# Fitting a nanobody to an HPt domain

A phenylalanine near the start of the target's chain offered an aromatic ring in a site otherwise rich in charged and polar side chains. The target was an HPt domain-containing protein from Desulfovibrionaceae, possibly just one domain of it, and the binder was a nanobody. All structures and changes in binding described here came from computation, not measurement.

Target sequence: MLRDISRRYFADEFELNEPDVEELIQEALTTLAKGIEKLEQCFDQGHEAAELKEIAHALKGNLLNMGLPDQAQKALDVEDELEQDRELARSHFLALKRELENF

Starting nanobody: QVQLQESGGGLVQAGGSLRLSCAASGISISDFDVAWYRQTPGKQRERIAIIRTDGGIDYVDSVKGRFTISRDDAKNTMYLQMNSLIPEDTAVYYCNLLSSDGYTFLLFWGRGTQVTVSS

A model of the two together, with the target as the first chain:
């Protein structure tokens, strides 16, 4: 479902042919997976909120560039929550991660 | 604000040459793969040439030997030298920047420049 939304975004917004859409999707997915893994590691290791926010901000940007504004908003929510309620931010991040694993 | 601006398009006779330029502002191209795409009316956009950040260069078969992609990072500009043009090269040409290094995915497009090759 999310993959189809992102595929249509690239195809419709830029009128790209299918091979180029698939290449961009794969590069975006690889990058997204790295960001998810890094943020989870930093949460687990107790890194400072500033570093966590930087990674969440990058996740938001990646999701917007993939045509996934709803998921990008969830990454922004995590970014905004980090200094106020770290455990809530982590809970919302894990929910977003599960949503993106069904990509 | 990141902007990509193509220039150098126009009308040219078959067998002629054109040099397209794409100037970037608001971002340095040095960290990006740089590419040229083209689109004919009623068809989808096709990537025709790319320079990757590691220096790898690829072309689609239809332009190999005729087109040369290059970049000048000091001028923040990429180029497409187009030789031996044929009417089938008629299209809007777009420059493109892509970075997928680390955990940041960035994709930018120019507004396009028309190339018309008359027979």
């Amino acid at each position: 479902m999310l993959r189809d939304i992102s595929r249509r975004y690239f195809a419709d917004e830029f009128e790209l042919n299918e091979p180029d859409v698939e290449e961009l999707i794969q590069e975006a997915l690889t990058t997204l997976a790295k960001g998810i893994e890094k943020l989870e590691q930093c949460f687990d290791q107790g890194h400072e909120a500033a570093e966590l926010k930087e990674i969440a901000h990058a996740l938001k940007g990646n999701l917007l560039n993939m045509g996934l504004p709803d998921q990008a908003q969830k990454a922004l929510d995590v970014e905004d929550e980090l200094e106020q309620d770290r455990e809530l931010a982590r809970s919302h991040f894990l929910a977003l991660k599960r949503e993106l694993e069904n990509f | 604000q990141v902007q990509l601006q193509e220039s150098g398009g126009g009308l040219v006779q078959a067998g002629g040459s054109l040099r397209l330029s794409c100037a970037a502002s608001g971002i340095s191209i040095s960290d990006f793969d740089v590419a040229w795409y083209r689109q004919t009316p009623g068809k989808q956009r096709e990537r025709i040439a790319i320079i990757r950040t590691d220096g790898g260069i690829d072309y689609v078969d239809s332009v190999k030997g005729r087109f040369t992609i290059s970049r000048d990072d000091a001028k923040n500009t990429m180029y497409l030298q187009m030789n031996s043009l044929i009417p089938e090269d008629t299209a809007v040409y777009y420059c493109n920047l892509l970075s997928s290094d680390g955990y940041t995915f960035l994709l930018f497009w120019g507004r396009g420049t028309q190339v018309t090759v008359s027979s």

Residues are numbered sequentially along each chain, without an antibody numbering scheme. That phenylalanine was target F10. In the starting model, the binder's CDR3 loop lay against it and neighboring helical residues, while the binder's framework met the target loop from E15 to N17. Each trial mutated the working design, the best one so far, and was compared with it.

## Trial 1

With V34M in CDR1 and G102E and L106F in CDR3, the binder was expected to bind less tightly. Position 34 stayed off the target, and the other two still only grazed it, so the larger side chains gained nothing. Framework R45 lost its packing on target L16 and its backbone hydrogen bond with target N17. The starting sequence remained the working design.

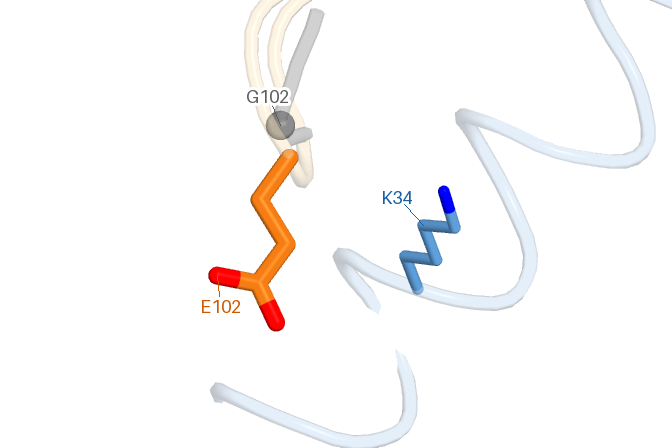
G102E beside target K34, with the old side chain in gray, the new one in orange and the target in blue. In every panel, a dashed line is a polar contact in that particular model; only those that persist from model to model count as bonds in the text.

## Trial 2

Mutated by G102Y and L107M, the binder was predicted to bind about as strongly. The tyrosine packed on target K34, and the flexible methionine added target F14 to leucine's contacts with F10 and L24. Binder S100 also gained a hydrogen bond to target T31. These extra contacts brought no clear benefit, and neither mutation was kept.

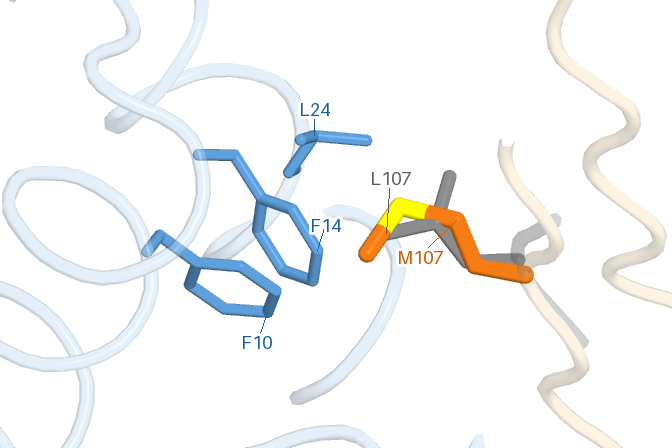
L107M with target F10, F14 and L24.

## Trial 3

Predicted binding after R52K in CDR2, G102H and F105I: sharply reduced. The variant could not be placed reliably on the target. Binder R52 had formed a salt bridge with target E23, while F105 had packed against target F10, E27, A28, T31, N62 and N65. Losing that broad ring was a plausible cause, though it was not isolated. All three were discarded.

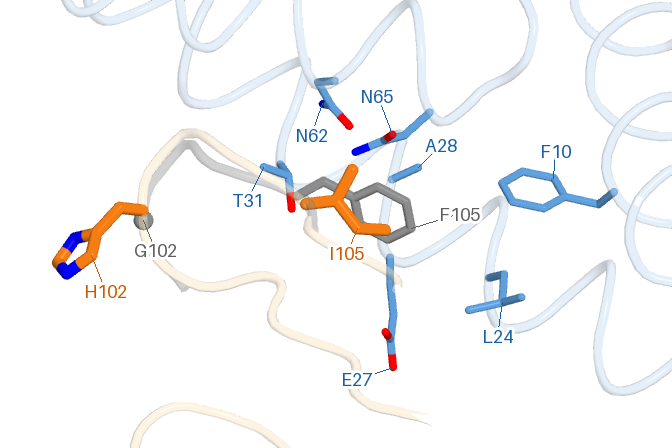
F105I and G102H with target F10, L24, E27, A28, T31, N62 and N65.

## Trial 4

With L98I, G102R and T104K, all in CDR3, the modelled binder held the target less firmly. I98 added packing on target E27 and K104 on A58, but R102 found no steady partner. Binder S100 lost its hydrogen bond to target E27, while binder R45 and F105 stopped packing on target L16 and N62, respectively. The losses may have outweighed the gains, and the set was dropped.

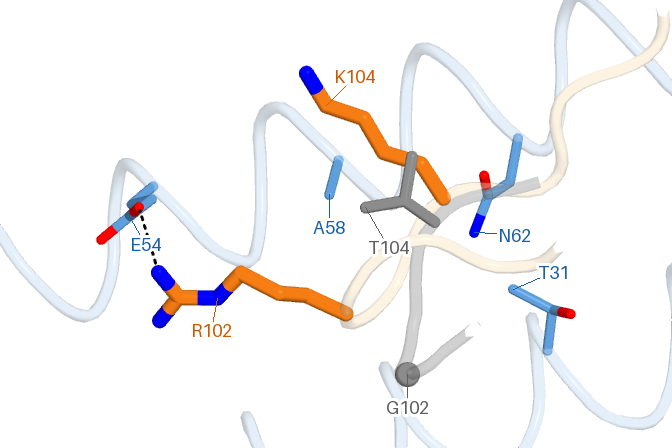
T104K and G102R with target T31, E54, A58 and N62.

## Trial 5

With T104L and F105D in place, predicted binding fell steeply, and no dependable complex emerged. Binder T104 had only brushed the target. Aspartate at 105, however, swapped a large nonpolar ring for a negative charge near target E27, probably a poor exchange. Neither mutation was kept.

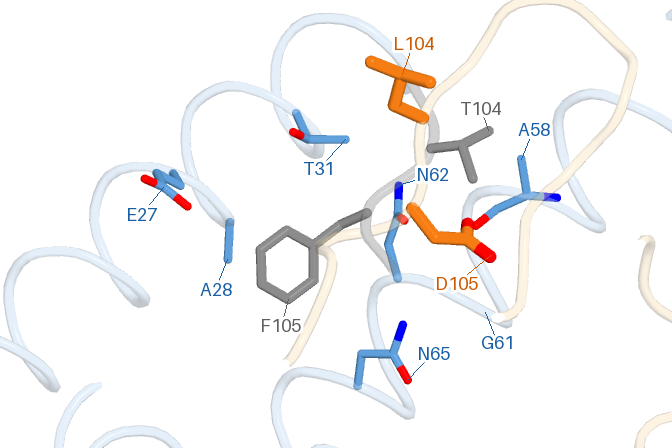
F105D and T104L with target E27, A28, T31, A58, G61, N62 and N65.

## Trial 6

With L98V, G102M and T104N, the binder was expected to bind about as tightly. The smaller valine still packed on target L24, and positions 102 and 104 stayed peripheral. Binder S100 traded a hydrogen bond to target E27 for one to T31, while Y103 and F105 lost packing on target I55 and N62, respectively. The working design stood.

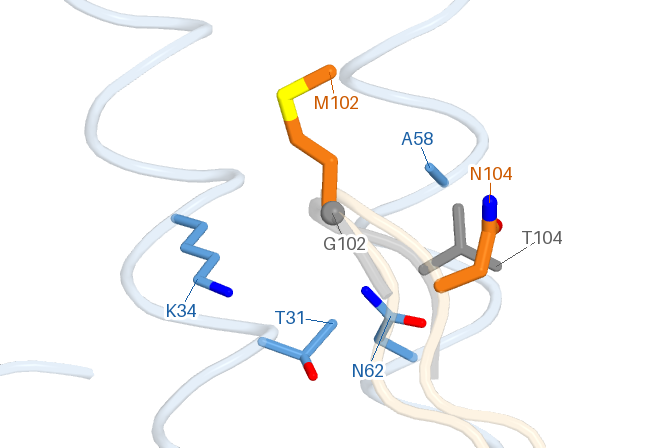
T104N and G102M with target T31, K34, A58 and N62.

## Trial 7

Carrying T104S and L106P, the binder was predicted to bind far less strongly. No trustworthy arrangement was found, although both original residues had made only glancing contact. Proline restricts the backbone and lacks an amide hydrogen, so it may have distorted neighboring F105, whose backbone hydrogen-bonded to target N62 and N65. The pair was rejected.

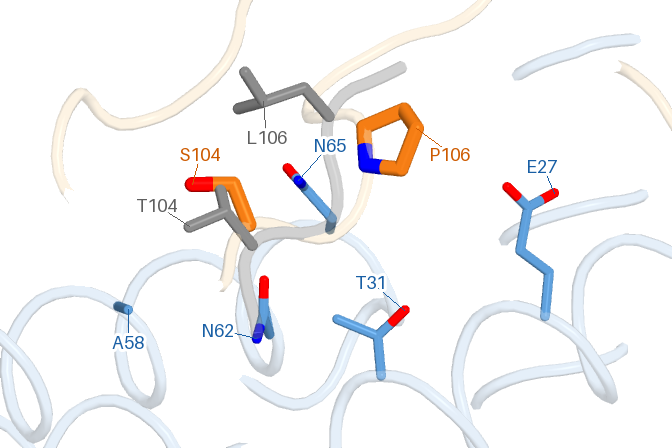
T104S and L106P with target E27, T31, A58, N62 and N65.

## Trial 8

Computed binding after R52Y and F105V: greatly reduced. The binder's position became uncertain. Tyrosine could not reproduce arginine's salt bridge with target E23, and valine was presumably too short to span the surface covered by phenylalanine. Either could have contributed, and both were left behind.

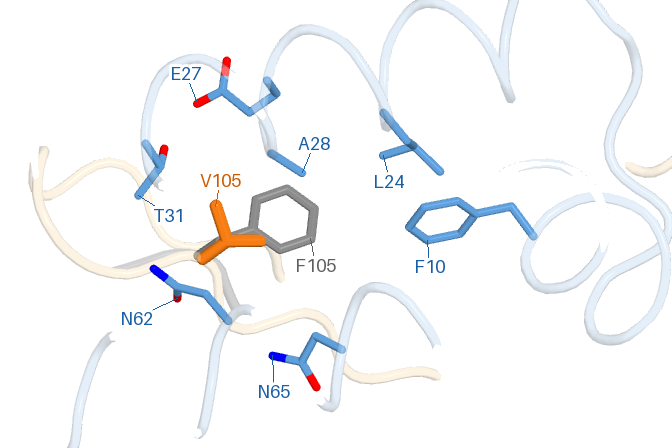
F105V with target F10, L24, E27, A28, T31, N62 and N65.

## Trial 9

With S100N and L106T, the modelled binder held the target about as firmly. Asparagine preserved the hydrogen bond to target E27, though the backbone bond to T31 disappeared. Threonine skimmed target N65 as leucine had, suggesting that position 106 did not need a large nonpolar side chain. The working design was unchanged.

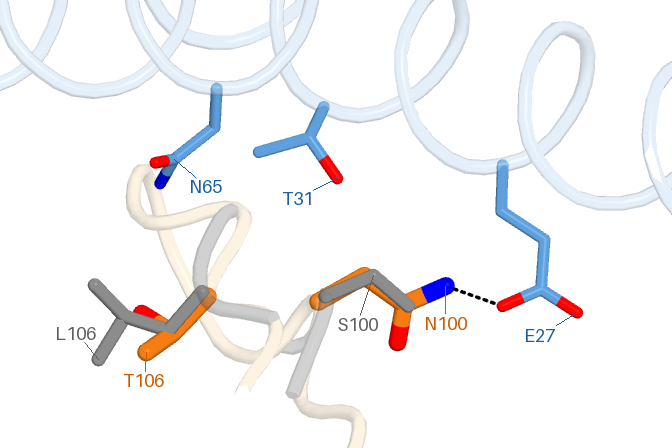
S100N and L106T with target E27, T31 and N65.

## Trial 10

With D33N in CDR1 and R52Y in place, predicted binding stayed roughly level. Neither new residue made steady contact, the salt bridge from position 52 to target E23 vanished, and binder R45 lost its backbone bond with target N17. This pointed toward F105V as the main problem in trial 8, although D33N might have offset a cost here. The pair was not adopted.

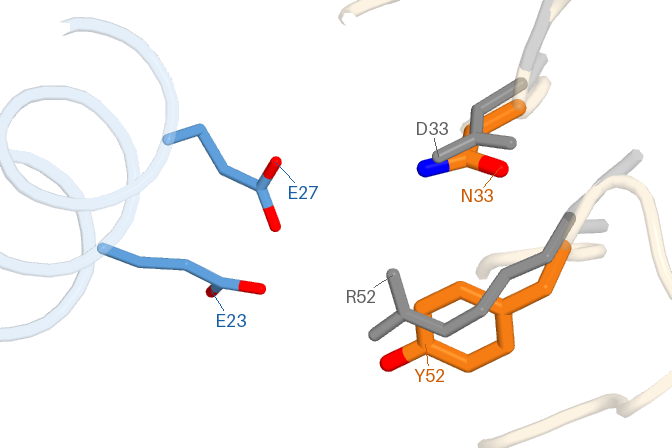
R52Y and D33N with target E23 and E27.

## Trial 11

With F105N and L107E, the binder was expected to bind much less tightly, and it settled into no credible position. Both original side chains had packed on target F10, with L107 also against target L24. A polar amide and a carboxylate probably suited this oily patch badly. Both were discarded.

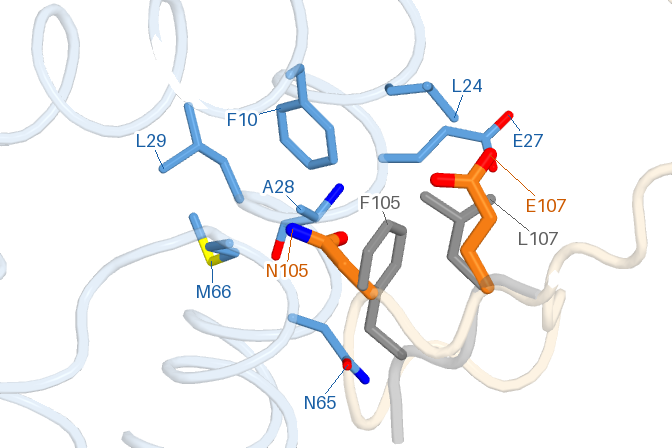
F105N and L107E, laid onto the earlier design's pose, with target F10, L24, E27, A28, L29, N65 and M66.

## Trial 12

Mutated by Y103L and T104R, the binder was predicted to bind more strongly. Leucine kept tyrosine's packing on target K34, K38 and I55 and its backbone bond to N62, but gave up G35 and A58. Lysines have nonpolar stems against which a leucine can rest. R104 made only light contact, and F105 stopped packing on target N62, so the contacts did not explain the gain. This variant became the working design.

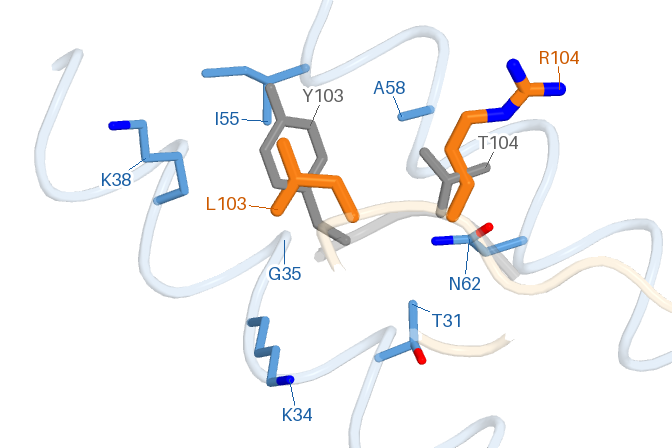
Y103L and T104R with target T31, K34, G35, K38, I55, A58 and N62.

## Trial 13

Predicted binding after F32K in CDR1 and T53K in CDR2: improved. Neither position touched the target steadily, before or after. Added positive charge might have complemented the acidic site from a distance, but no contact demonstrated this. Both lysines joined the working design.

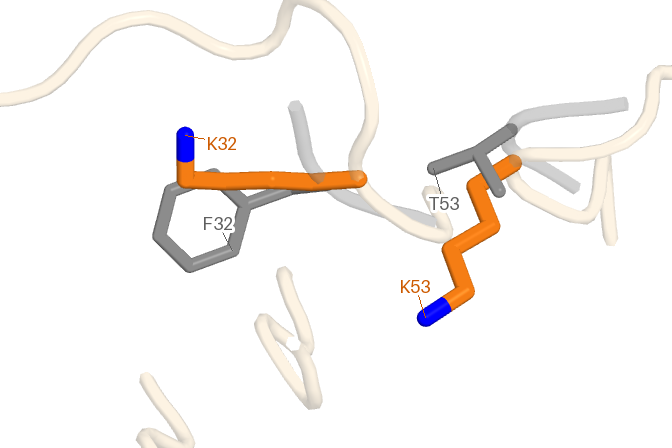
F32K and T53K, with no target residue close enough to be drawn.

## Trial 14

With D33N, L98V and S99N, the modelled binder held the target more firmly. Aspartate 33 had made no steady contact, whereas the neutral asparagine hydrogen-bonded to target E27, a plausible source of the gain. That bond had not appeared in trial 10, so it seemed to depend on context. V98 brushed target L24, N99 stayed clear, and binder L107 lost its packing on L24. All three were carried forward.

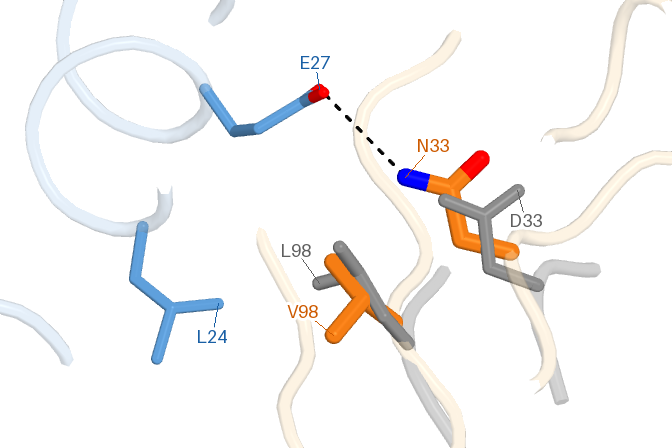
L98V and D33N with target L24 and E27.

## Trial 15

With I50T in CDR2, F105L and L107M in place, predicted binding dropped sharply. L105 kept its backbone bonds but no longer packed on target F10 or N65, suggesting that hydrophobicity without the ring's reach was insufficient. M107 added target L24, while T50 lost a faint contact with E23. Binder R52's salt bridge and S100's backbone bond to target T31 also went. The set was rejected.

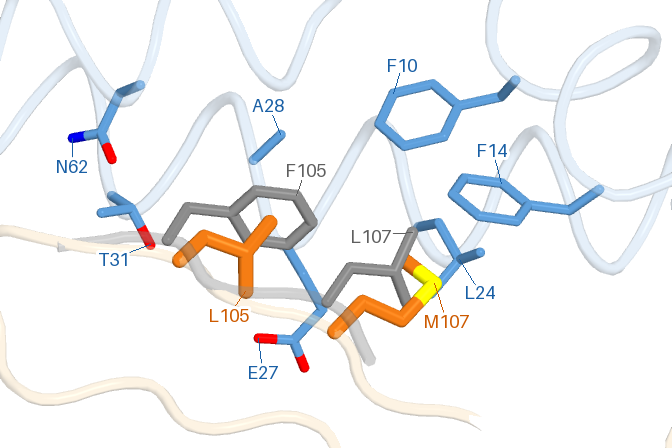
F105L and L107M with target F10, F14, L24, E27, A28, T31 and N62.

## Trial 16

With R52K, S100G and F105Y, the binder was expected to bind far less tightly. Lysine failed to keep the salt bridge with target E23, and glycine had no side chain to bond with E27. Tyrosine retained most of the ring's packing and hydrogen-bonded to the backbone of target L24, but lost packing on N65. The cost could not be assigned to one mutation, and none was kept.

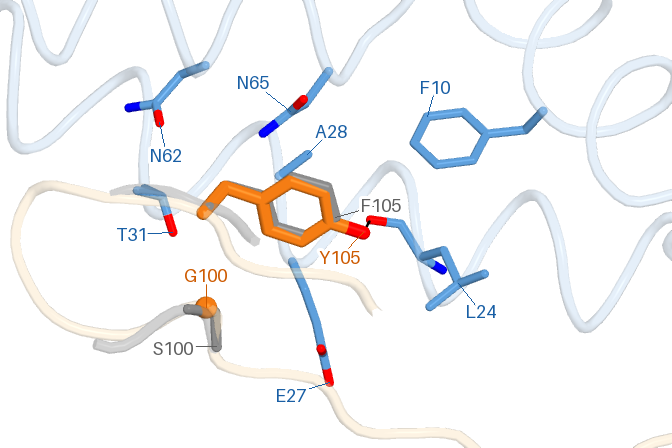
F105Y and S100G with target F10, L24, E27, A28, T31, N62 and N65.

## Trial 17

Carrying N33E and R104T, the binder was predicted to bind less strongly. Glutamate replaced the hydrogen bond to target E27 with a like charge close by, probably causing repulsion. Threonine lost the packing that R104 had by then made on target A58. Binder S100 lost its bonds to target E27 and T31, while smaller contacts shifted both ways elsewhere. The working design stood.

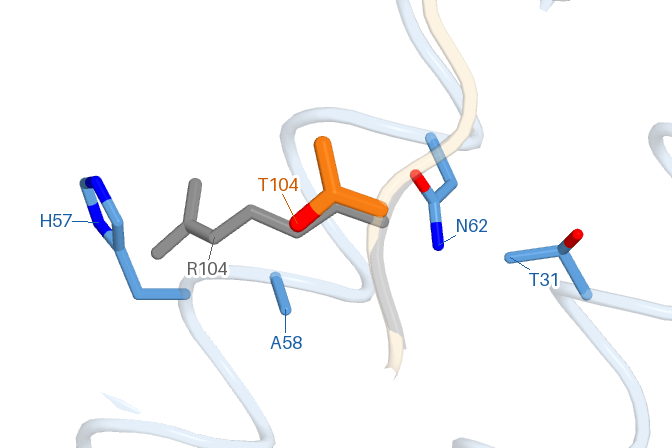
R104T with target T31, H57, A58 and N62.

## Trial 18

Computed binding after R104V and F105H: greatly reduced. No convincing complex was obtained. Valine lacked the length of the arginine that had rested on target A58, and histidine's smaller, more polar ring probably fitted poorly against target F10 and A28. Neither was retained.

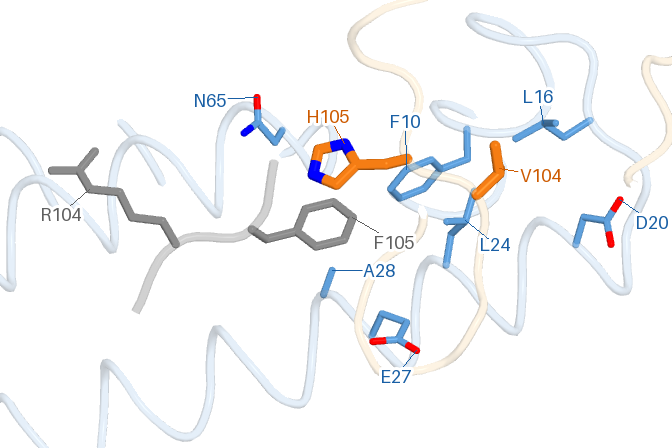
F105H and R104V, laid onto the earlier design's pose, with target F10, L16, D20, L24, E27, A28 and N65.

## What the target favored

The best design came from trial 14 and carried F32K, D33N, T53K, L98V, S99N, Y103L and T104R. It was predicted to bind far better than the start, with a confidently modelled interface.

Final nanobody: QVQLQESGGGLVQAGGSLRLSCAASGISISDKNVAWYRQTPGKQRERIAIIRKDGGIDYVDSVKGRFTISRDDAKNTMYLQMNSLIPEDTAVYYCNLVNSDGLRFLLFWGRGTQVTVSS

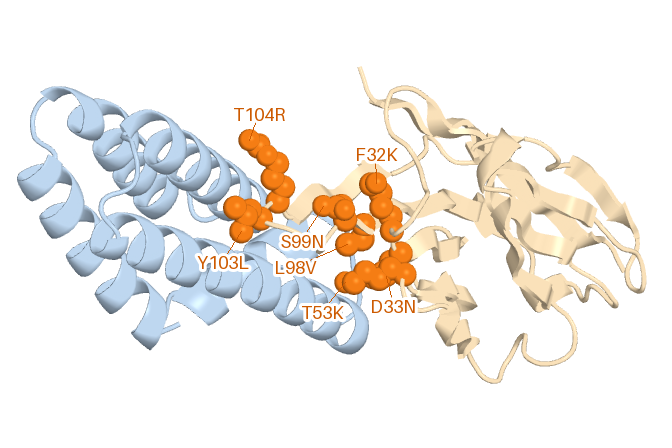
The whole final complex, with the target pale blue, the binder pale orange and side chains that differ from the start as orange spheres.

The predictions favored phenylalanine at binder position 105, packed among target F10, E27, A28, T31 and N65, with its backbone bonded to N62 and N65. Every variant replacing it fared far worse, though each carried other mutations too. Nonpolar L107 and W109 covered target F10, F14 and L16, while leucine sufficed at 103 against target K34, K38 and I55.

Near the target's acidic residues, the predictions favored hydrogen-bond donors and positive charge: binder N33 and S100 at E27, and R47 and R52 at E23, although R52 was replaceable in one setting. Framework Y37, Q39, Q44 and R45 held the target's loop but were never varied. R104, K32 and K53 arrived in improved variants, without individual proof of their value.

Enlarging position 102 never came with a predicted gain. The predictions argued for avoiding acidic side chains facing target E27 or the F10 patch, proline at 106, and above all the loss of phenylalanine at 105.